The target is an AlpA family transcriptional regulator from Tamilnaduibacter salinus, or possibly one domain of it. Its site comprises an extended strand, the beginning of the helix that follows, and a second strand alongside. The binder is a 121-residue nanobody. All structures and outcomes here express a computer model's view of the interface, and none comes from laboratory measurement.

Target sequence: MLKETNTSPHDQTETFLRRHEVEKLTGLGRSTIYLWMRQGHFPRPFKIGPRAVAWKRSSIQAWMDQRGGAA

Starting nanobody: EVQLVESGGGLVQPGGSLRLSCAASGRTSGTSEFGWFRQAPGKGRELVASIDVSSDDTYYPDSVEGRFTISRDNAKRMVYLQMNSLRAEDTAVYYCAAIEPLSSAIILLYWGQGTQVTVSS

A model of the two together, with the target as the first chain:
């Protein structure tokens, strides 16, 4: 998995996506996302609140690029 | 945009205490919560405290509940983290964050540069 936020220690902002947006962008269902996370085949979310997990937008984009065969 | 600068980190013995400070500047009108995150070497960042801007309701994960306290001084635009009963596993870089929901599904976080906390016997 790419570590986008750790490439530059001075990155000052990040965009995070809740599961609904991740499902929309990837076309994956909730159960597939959780299954593939457990198998190490999908990015893990970041906990941003007591009941809120969210994925870094860059991690989701990198995952989609990798599956699309982007250079 | 929001700018955040952390301070107050350092070396402390197990069982000791430390108070971190975060100075917030710029436009904070979109910020719904401030939080403290930490990142140990080789690990991802994890939330250790948050405070809701409008209600001052706080949240802590079990790993720090009862030991860490987040607070803020709105007049001084400061956010604080009081850390008590420190343990070796609390060793990490601590980041202040401003959390700005852009929609129900999209969240923008602003980060500070981080301050190192080392708990060593």
């Amino acid at each position: 998995m790419l570590k986008e936020t750790n490439t530059s220690p001075h990155d000052q902002t990040e965009t995070f996506l809740r599961r609904h947006e991740v499902e929309k962008l990837t076309g994956l269902g909730r159960s597939t996302i959780y299954l593939w996370m457990r198998q190490g085949h999908f990015p893990r979310p970041f906990k941003i609140g007591p009941r809120a997990v969210a994925w870094k937008r860059s991690s989701i984009q990198a995952w989609m690029d990798q599956r699309g065969g982007a250079a | 945009e929001v700018q955040l600068v952390e301070s107050g980190g350092g070396l402390v013995q197990p069982g000791g205490s430390l108070r971190l400070s975060c100075a917030a500047s710029g436009r904070t009108s979109g910020t719904s919560e401030f939080g403290w995150f930490r990142q140990a070497p080789g690990k991802g960042r994890e939330l250790v405290a948050s405070i809701d801007v409008s209600s001052d309701d706080t949240y802590y994960p079990d790993s720090v509940e009862g030991r860490f306290t987040i607070s803020r001084d709105n007049a001084k635009r400061m956010v604080y983290l009081q850390m008590n009963s420190l343990r070796a596993e609390d060793t990490a870089v601590y980041y202040c964050a401003a959390i700005e929901p852009l929609s129900s599904a999209i969240i923008l976080l602003y980060w500070g540069q981080g301050t190192q906390v080392t708990v060593s016997s």

Residues are numbered sequentially along each chain, without an antibody numbering scheme. At the outset, the nanobody's CDR3 runs beside the target's first strand, making backbone hydrogen bonds from Ala105, Ile107, Leu109 and framework Trp111 to target Arg18, Phe16, Glu14 and Gln12, respectively. Framework Phe37 and Arg45 rest against target Phe46. Each mutant is compared with the parent sequence, the best design up to that point.

## Mutant 1

In I99R+L108M+L109A, three CDR3 residues change. Ile99 grazes target Ile48, Leu108 brushes target Thr13 to Thr15, and Leu109 bonds to target Glu14 while packing against Phe16. On a first look, the combination seems to hurt predicted binding badly. The model cannot place the mutant reliably. Alanine may leave Phe16 uncovered, though the three effects cannot be separated.

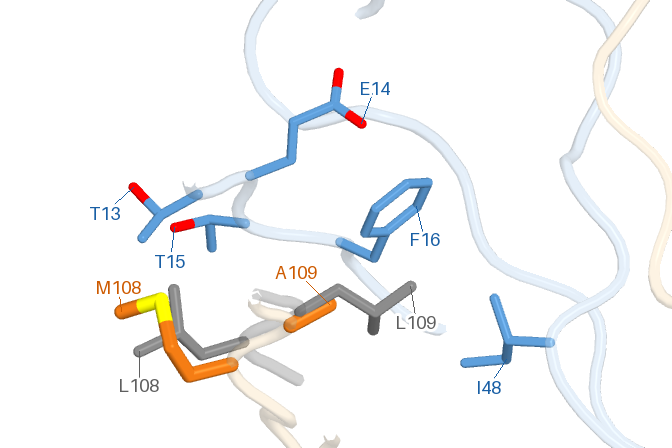
L109A and L108M overlaid on the parent pose near target Thr13 to Phe16 and Ile48, with old side chains gray, new ones orange and target residues blue. Dashes in these pictures mark polar contacts in a single prediction; the text follows the consensus of the predictions, so the two can differ.

## Mutant 2

I99M+I106V+L109Q revisits Ile99 and Leu109 and shortens Ile106, which leans on target Glu21. Introduce these changes and the result is a steep decline in predicted binding. No dependable pose emerges. A polar glutamine is plausibly a poor partner for the ring of target Phe16, but it is not tested alone.

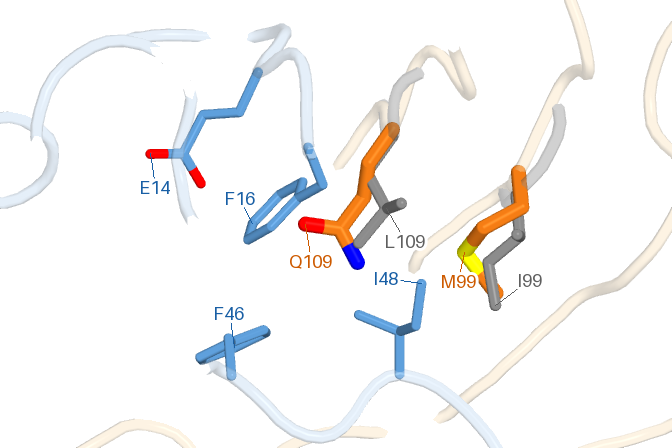
L109Q and I99M overlaid on the parent pose near target Glu14, Phe16, Phe46 and Ile48.

## Mutant 3

Y59N+I99K+I107L reaches into CDR2, where Tyr59 lies against target Pro50. Ile99 sits near target Ile48, and Ile107 bonds to target Phe16 and packs against Arg18 and Ile48. Under these changes, modelled binding is worse. The docking is uncertain. Losing the tyrosine ring or bringing a charge near Ile48 could each contribute.

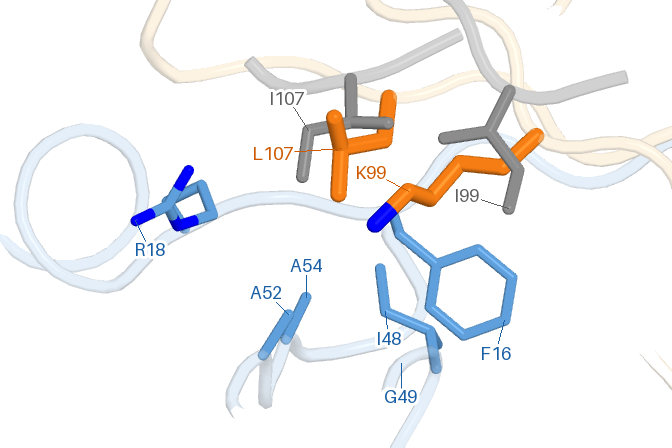
I107L and I99K with target Phe16, Arg18, Ile48 and their neighbours.

## Mutant 4

I106T puts a hydroxyl-bearing side chain where isoleucine meets target Glu21. When it enters the parent sequence, predicted binding holds about steady. Thr106 only skims target Thr15 to Leu17, and binder Phe37 loses its packing on target Phe46. Those contacts appear dispensable, but with no gain the change is not kept.

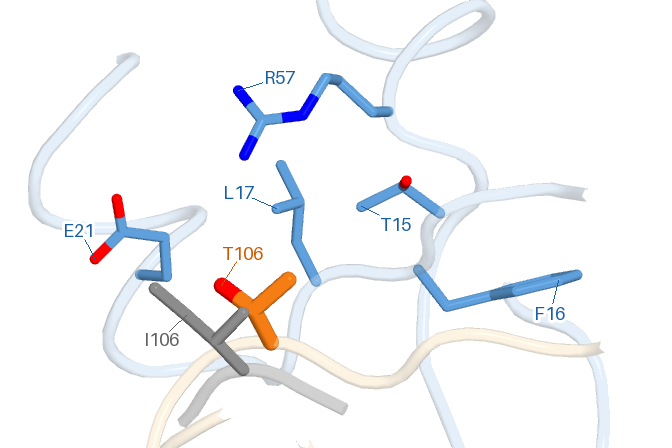
I106T with target Thr15 to Leu17, Glu21 and Arg57.

## Mutant 5

L108F enlarges a CDR3 side chain that has only glancing contact with target Thr13, Glu14 and Thr15. The change seems to diminish predicted affinity. The mutant has no well-defined pose. Such light contacts do not explain the loss, although a rigid ring might fit awkwardly beside the paired strands.

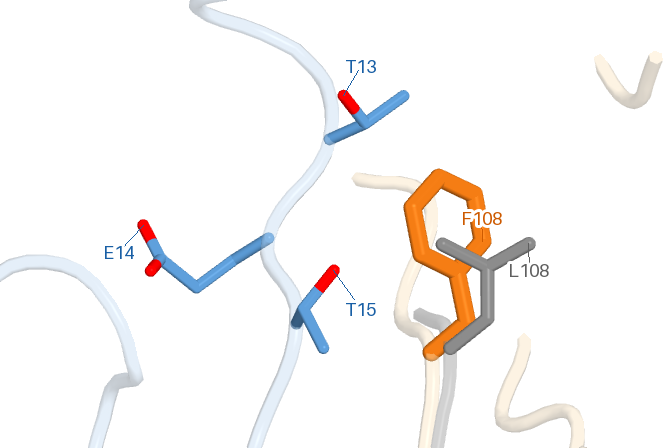
L108F beside target Thr13, Glu14 and Thr15.

## Mutant 6

I107T alters the residue that pairs with the backbone of target Phe16 and packs against Arg18 and Ile48. At first pass, it seems to hurt computed binding severely. The model finds no trustworthy arrangement. Threonine keeps isoleucine's branching but is smaller and more polar, which suggests that this position needs hydrocarbon bulk.

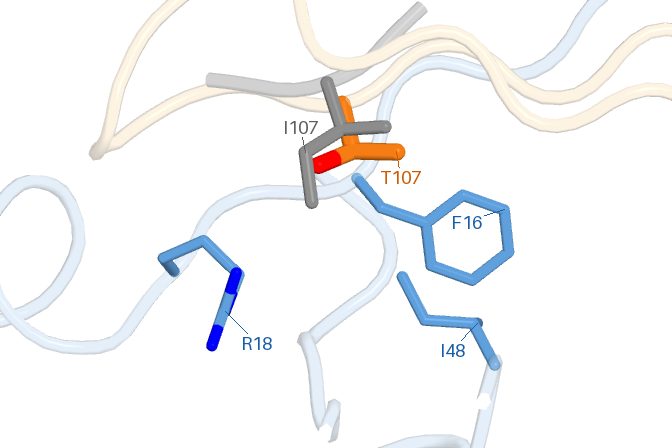
I107T among target Phe16, Arg18 and Ile48.

## Mutant 7

I107K replaces the same isoleucine, between target Arg18 and Ile48, with a long, charged side chain. Introduce it and predicted binding falls sharply. Again the pose is unresolved. Lysine would bring a positive charge close to Arg18 and to a nonpolar surface, so length alone probably cannot stand in for hydrophobicity.

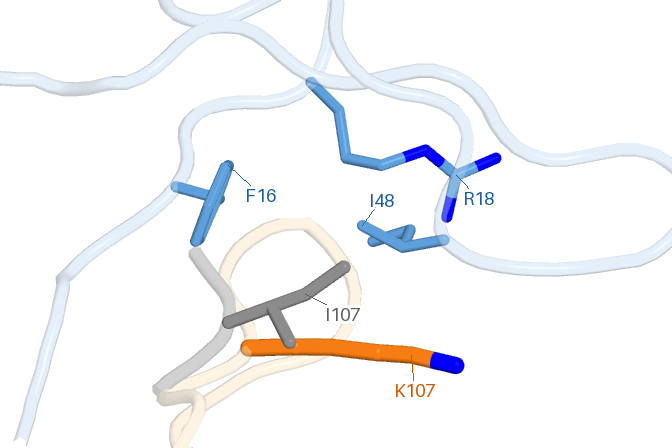
I107K overlaid on the parent pose near target Phe16, Arg18 and Ile48.

## Mutant 8

S104T adds a methyl group to a CDR3 serine in marginal contact with target Arg18. Under this change, modelled binding is essentially unaffected. Thr104 makes the same faint contact, probably because it lies at the rim of the interface. The parent sequence keeps its serine.

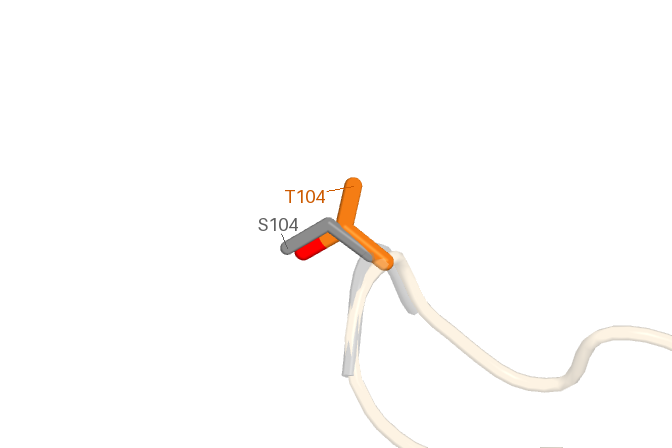
S104T, with no target residue close enough to be drawn.

## Mutant 9

A105Y+I106L+L109F changes Ala105, which bonds to the backbone of target Arg18, along with Ile106 at target Glu21 and Leu109 at target Phe16. When these enter the parent sequence, predicted binding declines greatly. No credible pose remains. Tyrosine may crowd the end of the strand pairing, but no single change can be blamed.

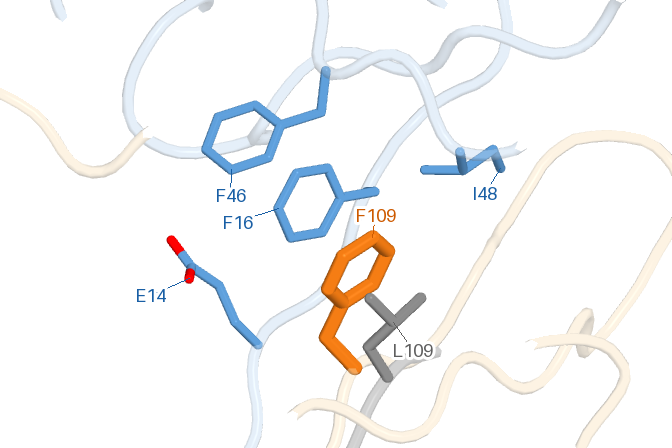
L109F with target Glu14, Phe16, Phe46 and Ile48.

## Mutant 10

A105P changes only the alanine paired with target Arg18. It seems to diminish predicted affinity drastically, and the nanobody's placement becomes uncertain. Proline has no amide hydrogen and restricts the backbone, so it likely disturbs the geometry that strand pairing requires.

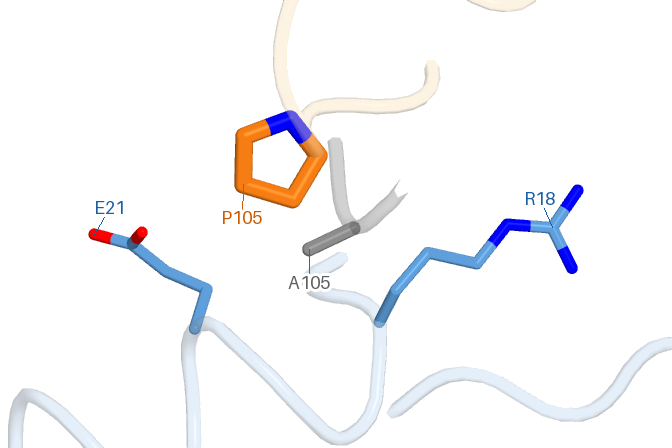
A105P near target Arg18 and Glu21.

## Mutant 11

Y110R swaps the CDR3 tyrosine resting on target Thr13 for arginine. On a quick reading, it seems neutral for predicted binding. Arg110 still packs against Thr13, now joined by binder Leu108, while binder Trp111 loses a hydrogen bond to target Glu14. Arginine's long stem apparently substitutes for the ring. The parent sequence stands.

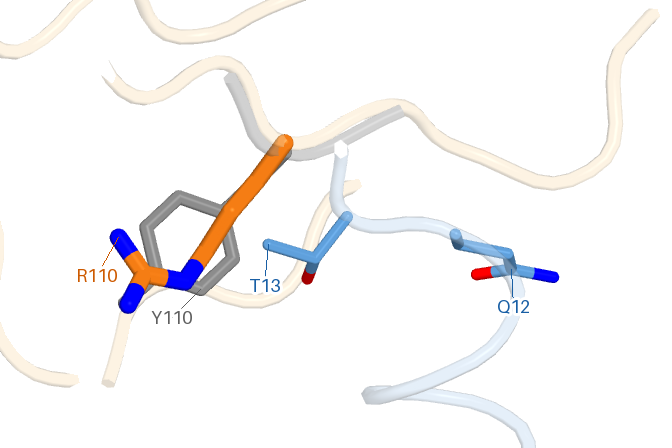
Y110R beside target Gln12 and Thr13.

## Mutant 12

Y110F removes just the hydroxyl from that tyrosine over target Thr13. Introduce it and there is no real shift in computed binding. Phe110 and Leu108 both pack against Thr13, and binder Phe37 slips off target Phe46. The hydroxyl appears to contribute little, and this change is not adopted either.

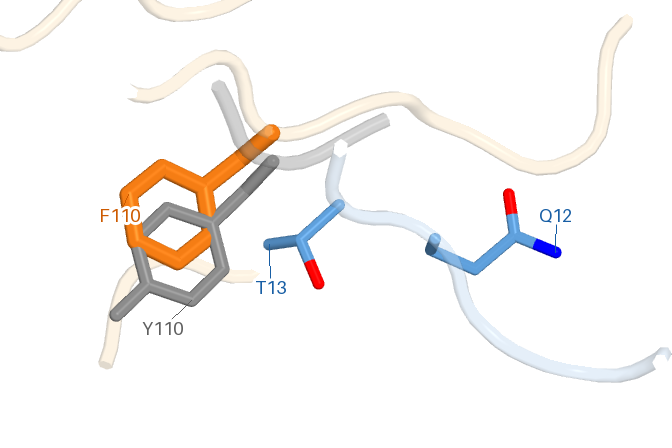
Y110F beside target Gln12 and Thr13.

## Mutant 13

L108Y places tyrosine where leucine lightly touches target Thr13 to Thr15. Under this change, predicted binding is worse. The model is unsure how the mutant docks. Since phenylalanine fares similarly, the shared ring is a likelier cause than the hydroxyl.

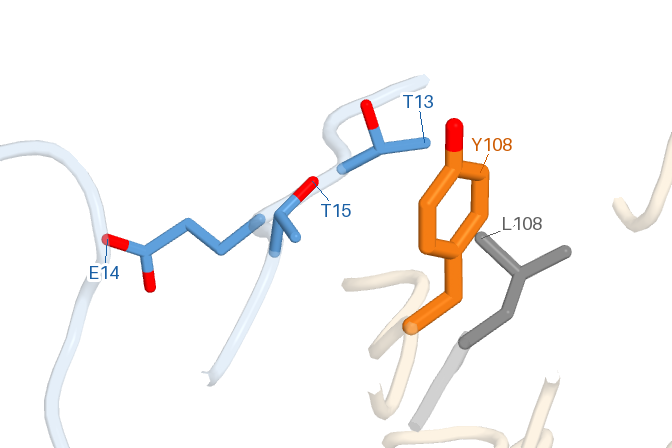
L108Y beside target Thr13, Glu14 and Thr15.

## Mutant 14

A105E+I107G+L108D alters two residues with backbone bonds to the target, Ala105 to Arg18 and Ile107 to Phe16, plus the loosely engaged Leu108. When they enter the parent sequence, modelled binding declines steeply. No stable placement is found. Glycine removes the side chain that meets target Ile48, and the new acids may be repelled by target Glu14 and Glu21.

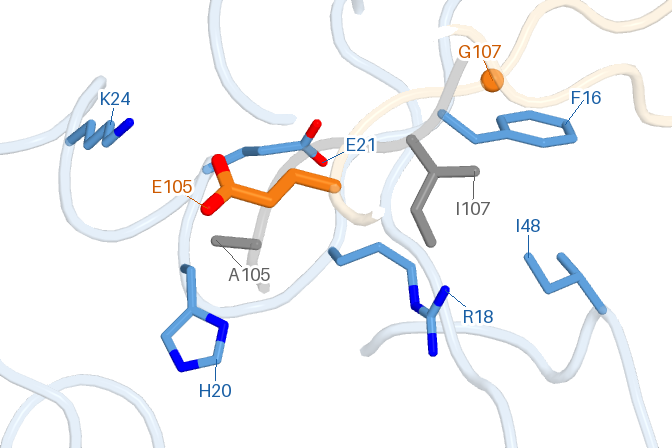
A105E and I107G with target Phe16, Arg18, His20, Glu21, Lys24 and Ile48.

## Mutant 15

I106N+L108D+L109Y replaces aliphatic residues that meet target Glu21, Thr13 to Thr15, and Phe16, respectively. The set seems to diminish predicted affinity greatly and leaves the pose in doubt. Every replacement adds polarity, which may make this stretch of CDR3 more costly to bury.

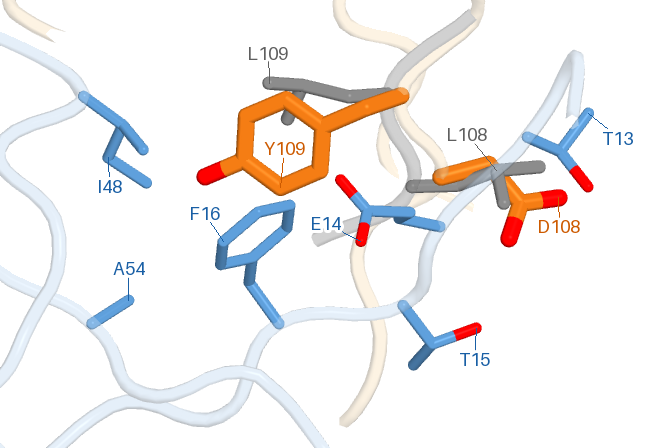
L109Y and L108D overlaid on the parent pose near target Thr13 to Phe16, Ile48 and Ala54.

## Mutant 16

Y59R changes only the CDR2 tyrosine lying on target Pro50. At a glance, it seems to hurt predicted binding heavily. The model settles on no convincing complex. Aromatic rings stack well against proline, whereas arginine would give up that ring and bring positive charge near target Lys47.

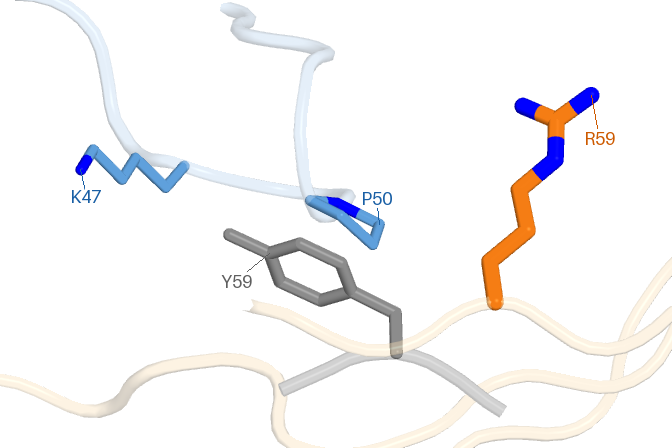
Y59R near target Lys47 and Pro50.

## Mutant 17

T31I+I107L+L109F combines a change at CDR1 Thr31, which has no consistent target contact, with changes at Ile107 and Leu109, which together pack against target Phe16, Arg18 and Ile48. Introduce all three and the result is a large improvement in predicted binding. This mutant becomes the parent sequence.

Both backbone bonds survive. Leu107 packs less than isoleucine did, but Phe109 reaches target Ile48 as well as Phe16. Binder Trp111 gains packing on Phe16 and Tyr59 on target Gly49, while Ile31 still makes no lasting contact. The new ring plausibly completes a hydrophobic cluster, although no change is isolated. I107L and L109F each appeared earlier in a poorer mutant, so their companions evidently matter.

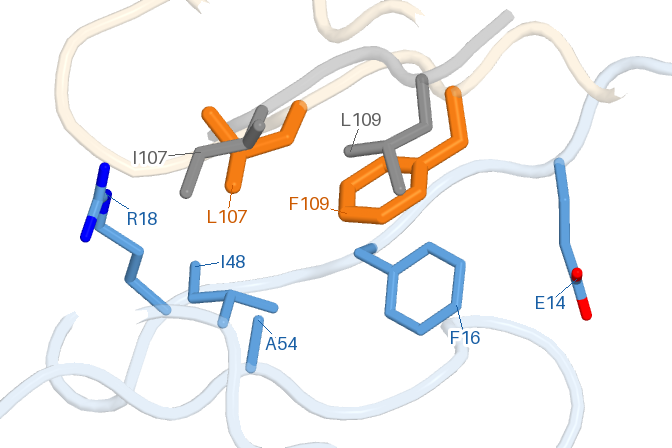
L109F and I107L with target Glu14, Phe16, Arg18, Ile48 and Ala54.

## Mutant 18

Y59L+F109Y+Y110Q changes three aromatic residues. In the new parent sequence, Tyr59 hydrogen-bonds to target Lys47 and packs against Lys47, Gly49 and Pro50. Phe109 covers target Phe16 and Ile48, and Tyr110 rests on Thr13. Under these changes, predicted binding is far worse, with no reliable pose. Leucine cannot make tyrosine's side-chain hydrogen bond, and a hydroxyl at 109 may intrude on the nonpolar cluster.

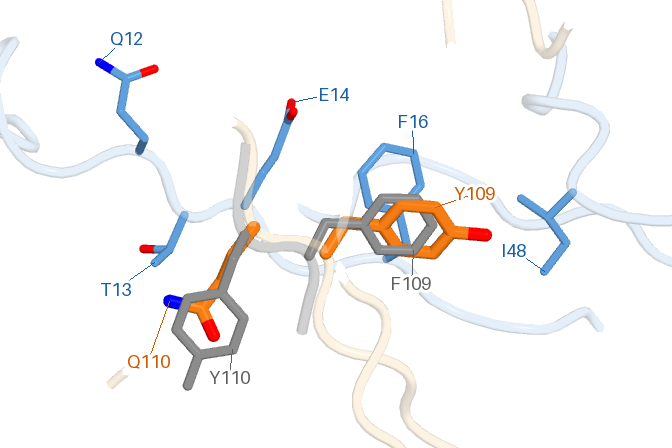
F109Y and Y110Q overlaid on the parent pose near target Gln12 to Glu14, Phe16 and Ile48.

## Mutant 19

E33S shortens and neutralizes a CDR1 glutamate that just grazes target Ile48. When it enters the parent sequence, predicted binding improves, and the change is kept. Ser33 has no persistent contact with the target, so new bonding does not explain the gain. Removing a charge from the edge of a hydrophobic patch may lower the cost of burying it.

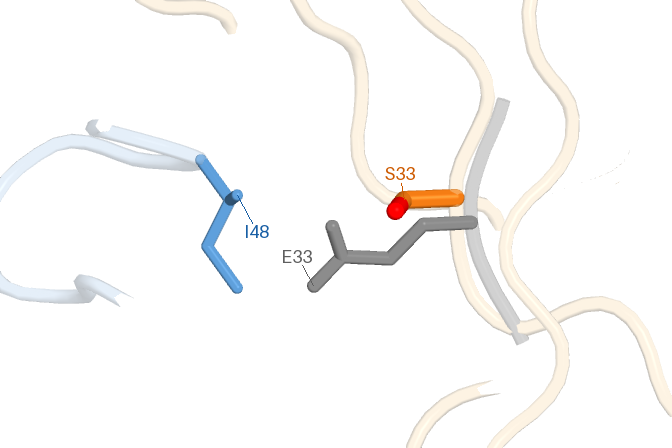
E33S near target Ile48.

## What the target wants

The best design carries T31I+E33S+I107L+L109F. It is predicted to bind far better than the starting nanobody, and its modelled interface is moderately confident.

Final nanobody: EVQLVESGGGLVQPGGSLRLSCAASGRTSGISSFGWFRQAPGKGRELVASIDVSSDDTYYPDSVEGRFTISRDNAKRMVYLQMNSLRAEDTAVYYCAAIEPLSSAILLFYWGQGTQVTVSS

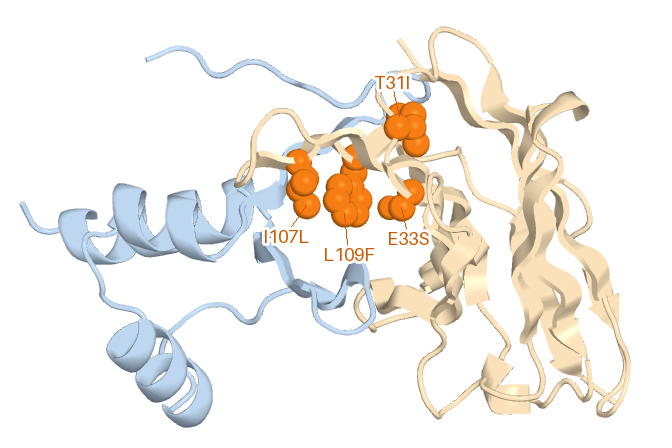
The whole final complex, with the target pale blue, the binder pale orange and side chains that differ from the start as orange spheres.

The predictions favor a binder that pairs with the target's strand from Gln12 to Arg18, using the backbone of positions 105, 107, 109 and 111. Around that pairing they favor nonpolar side chains: an aliphatic residue at 107 against target Arg18, phenylalanine at 109 over target Phe16 and Ile48, and Trp111 against target Gln12 and Phe16. The support for Leu107 and Phe109 comes jointly, in company with Ile31. Tyrosine is preferred at 59, where it covers target Lys47, Gly49 and Pro50, while framework Arg45 and Leu47 meet target Phe46 and Ile48. At 33, small neutral serine does better than glutamate.

There is some freedom at the margins: 104 and 106 accept threonine, and 110 accepts arginine or phenylalanine. The predictions argue against proline at 105, polar or charged residues at 107, aromatic rings at 108 and arginine at 59. They also discourage small or polar residues at 109 and positive charge at 99, though that evidence comes only from combined changes.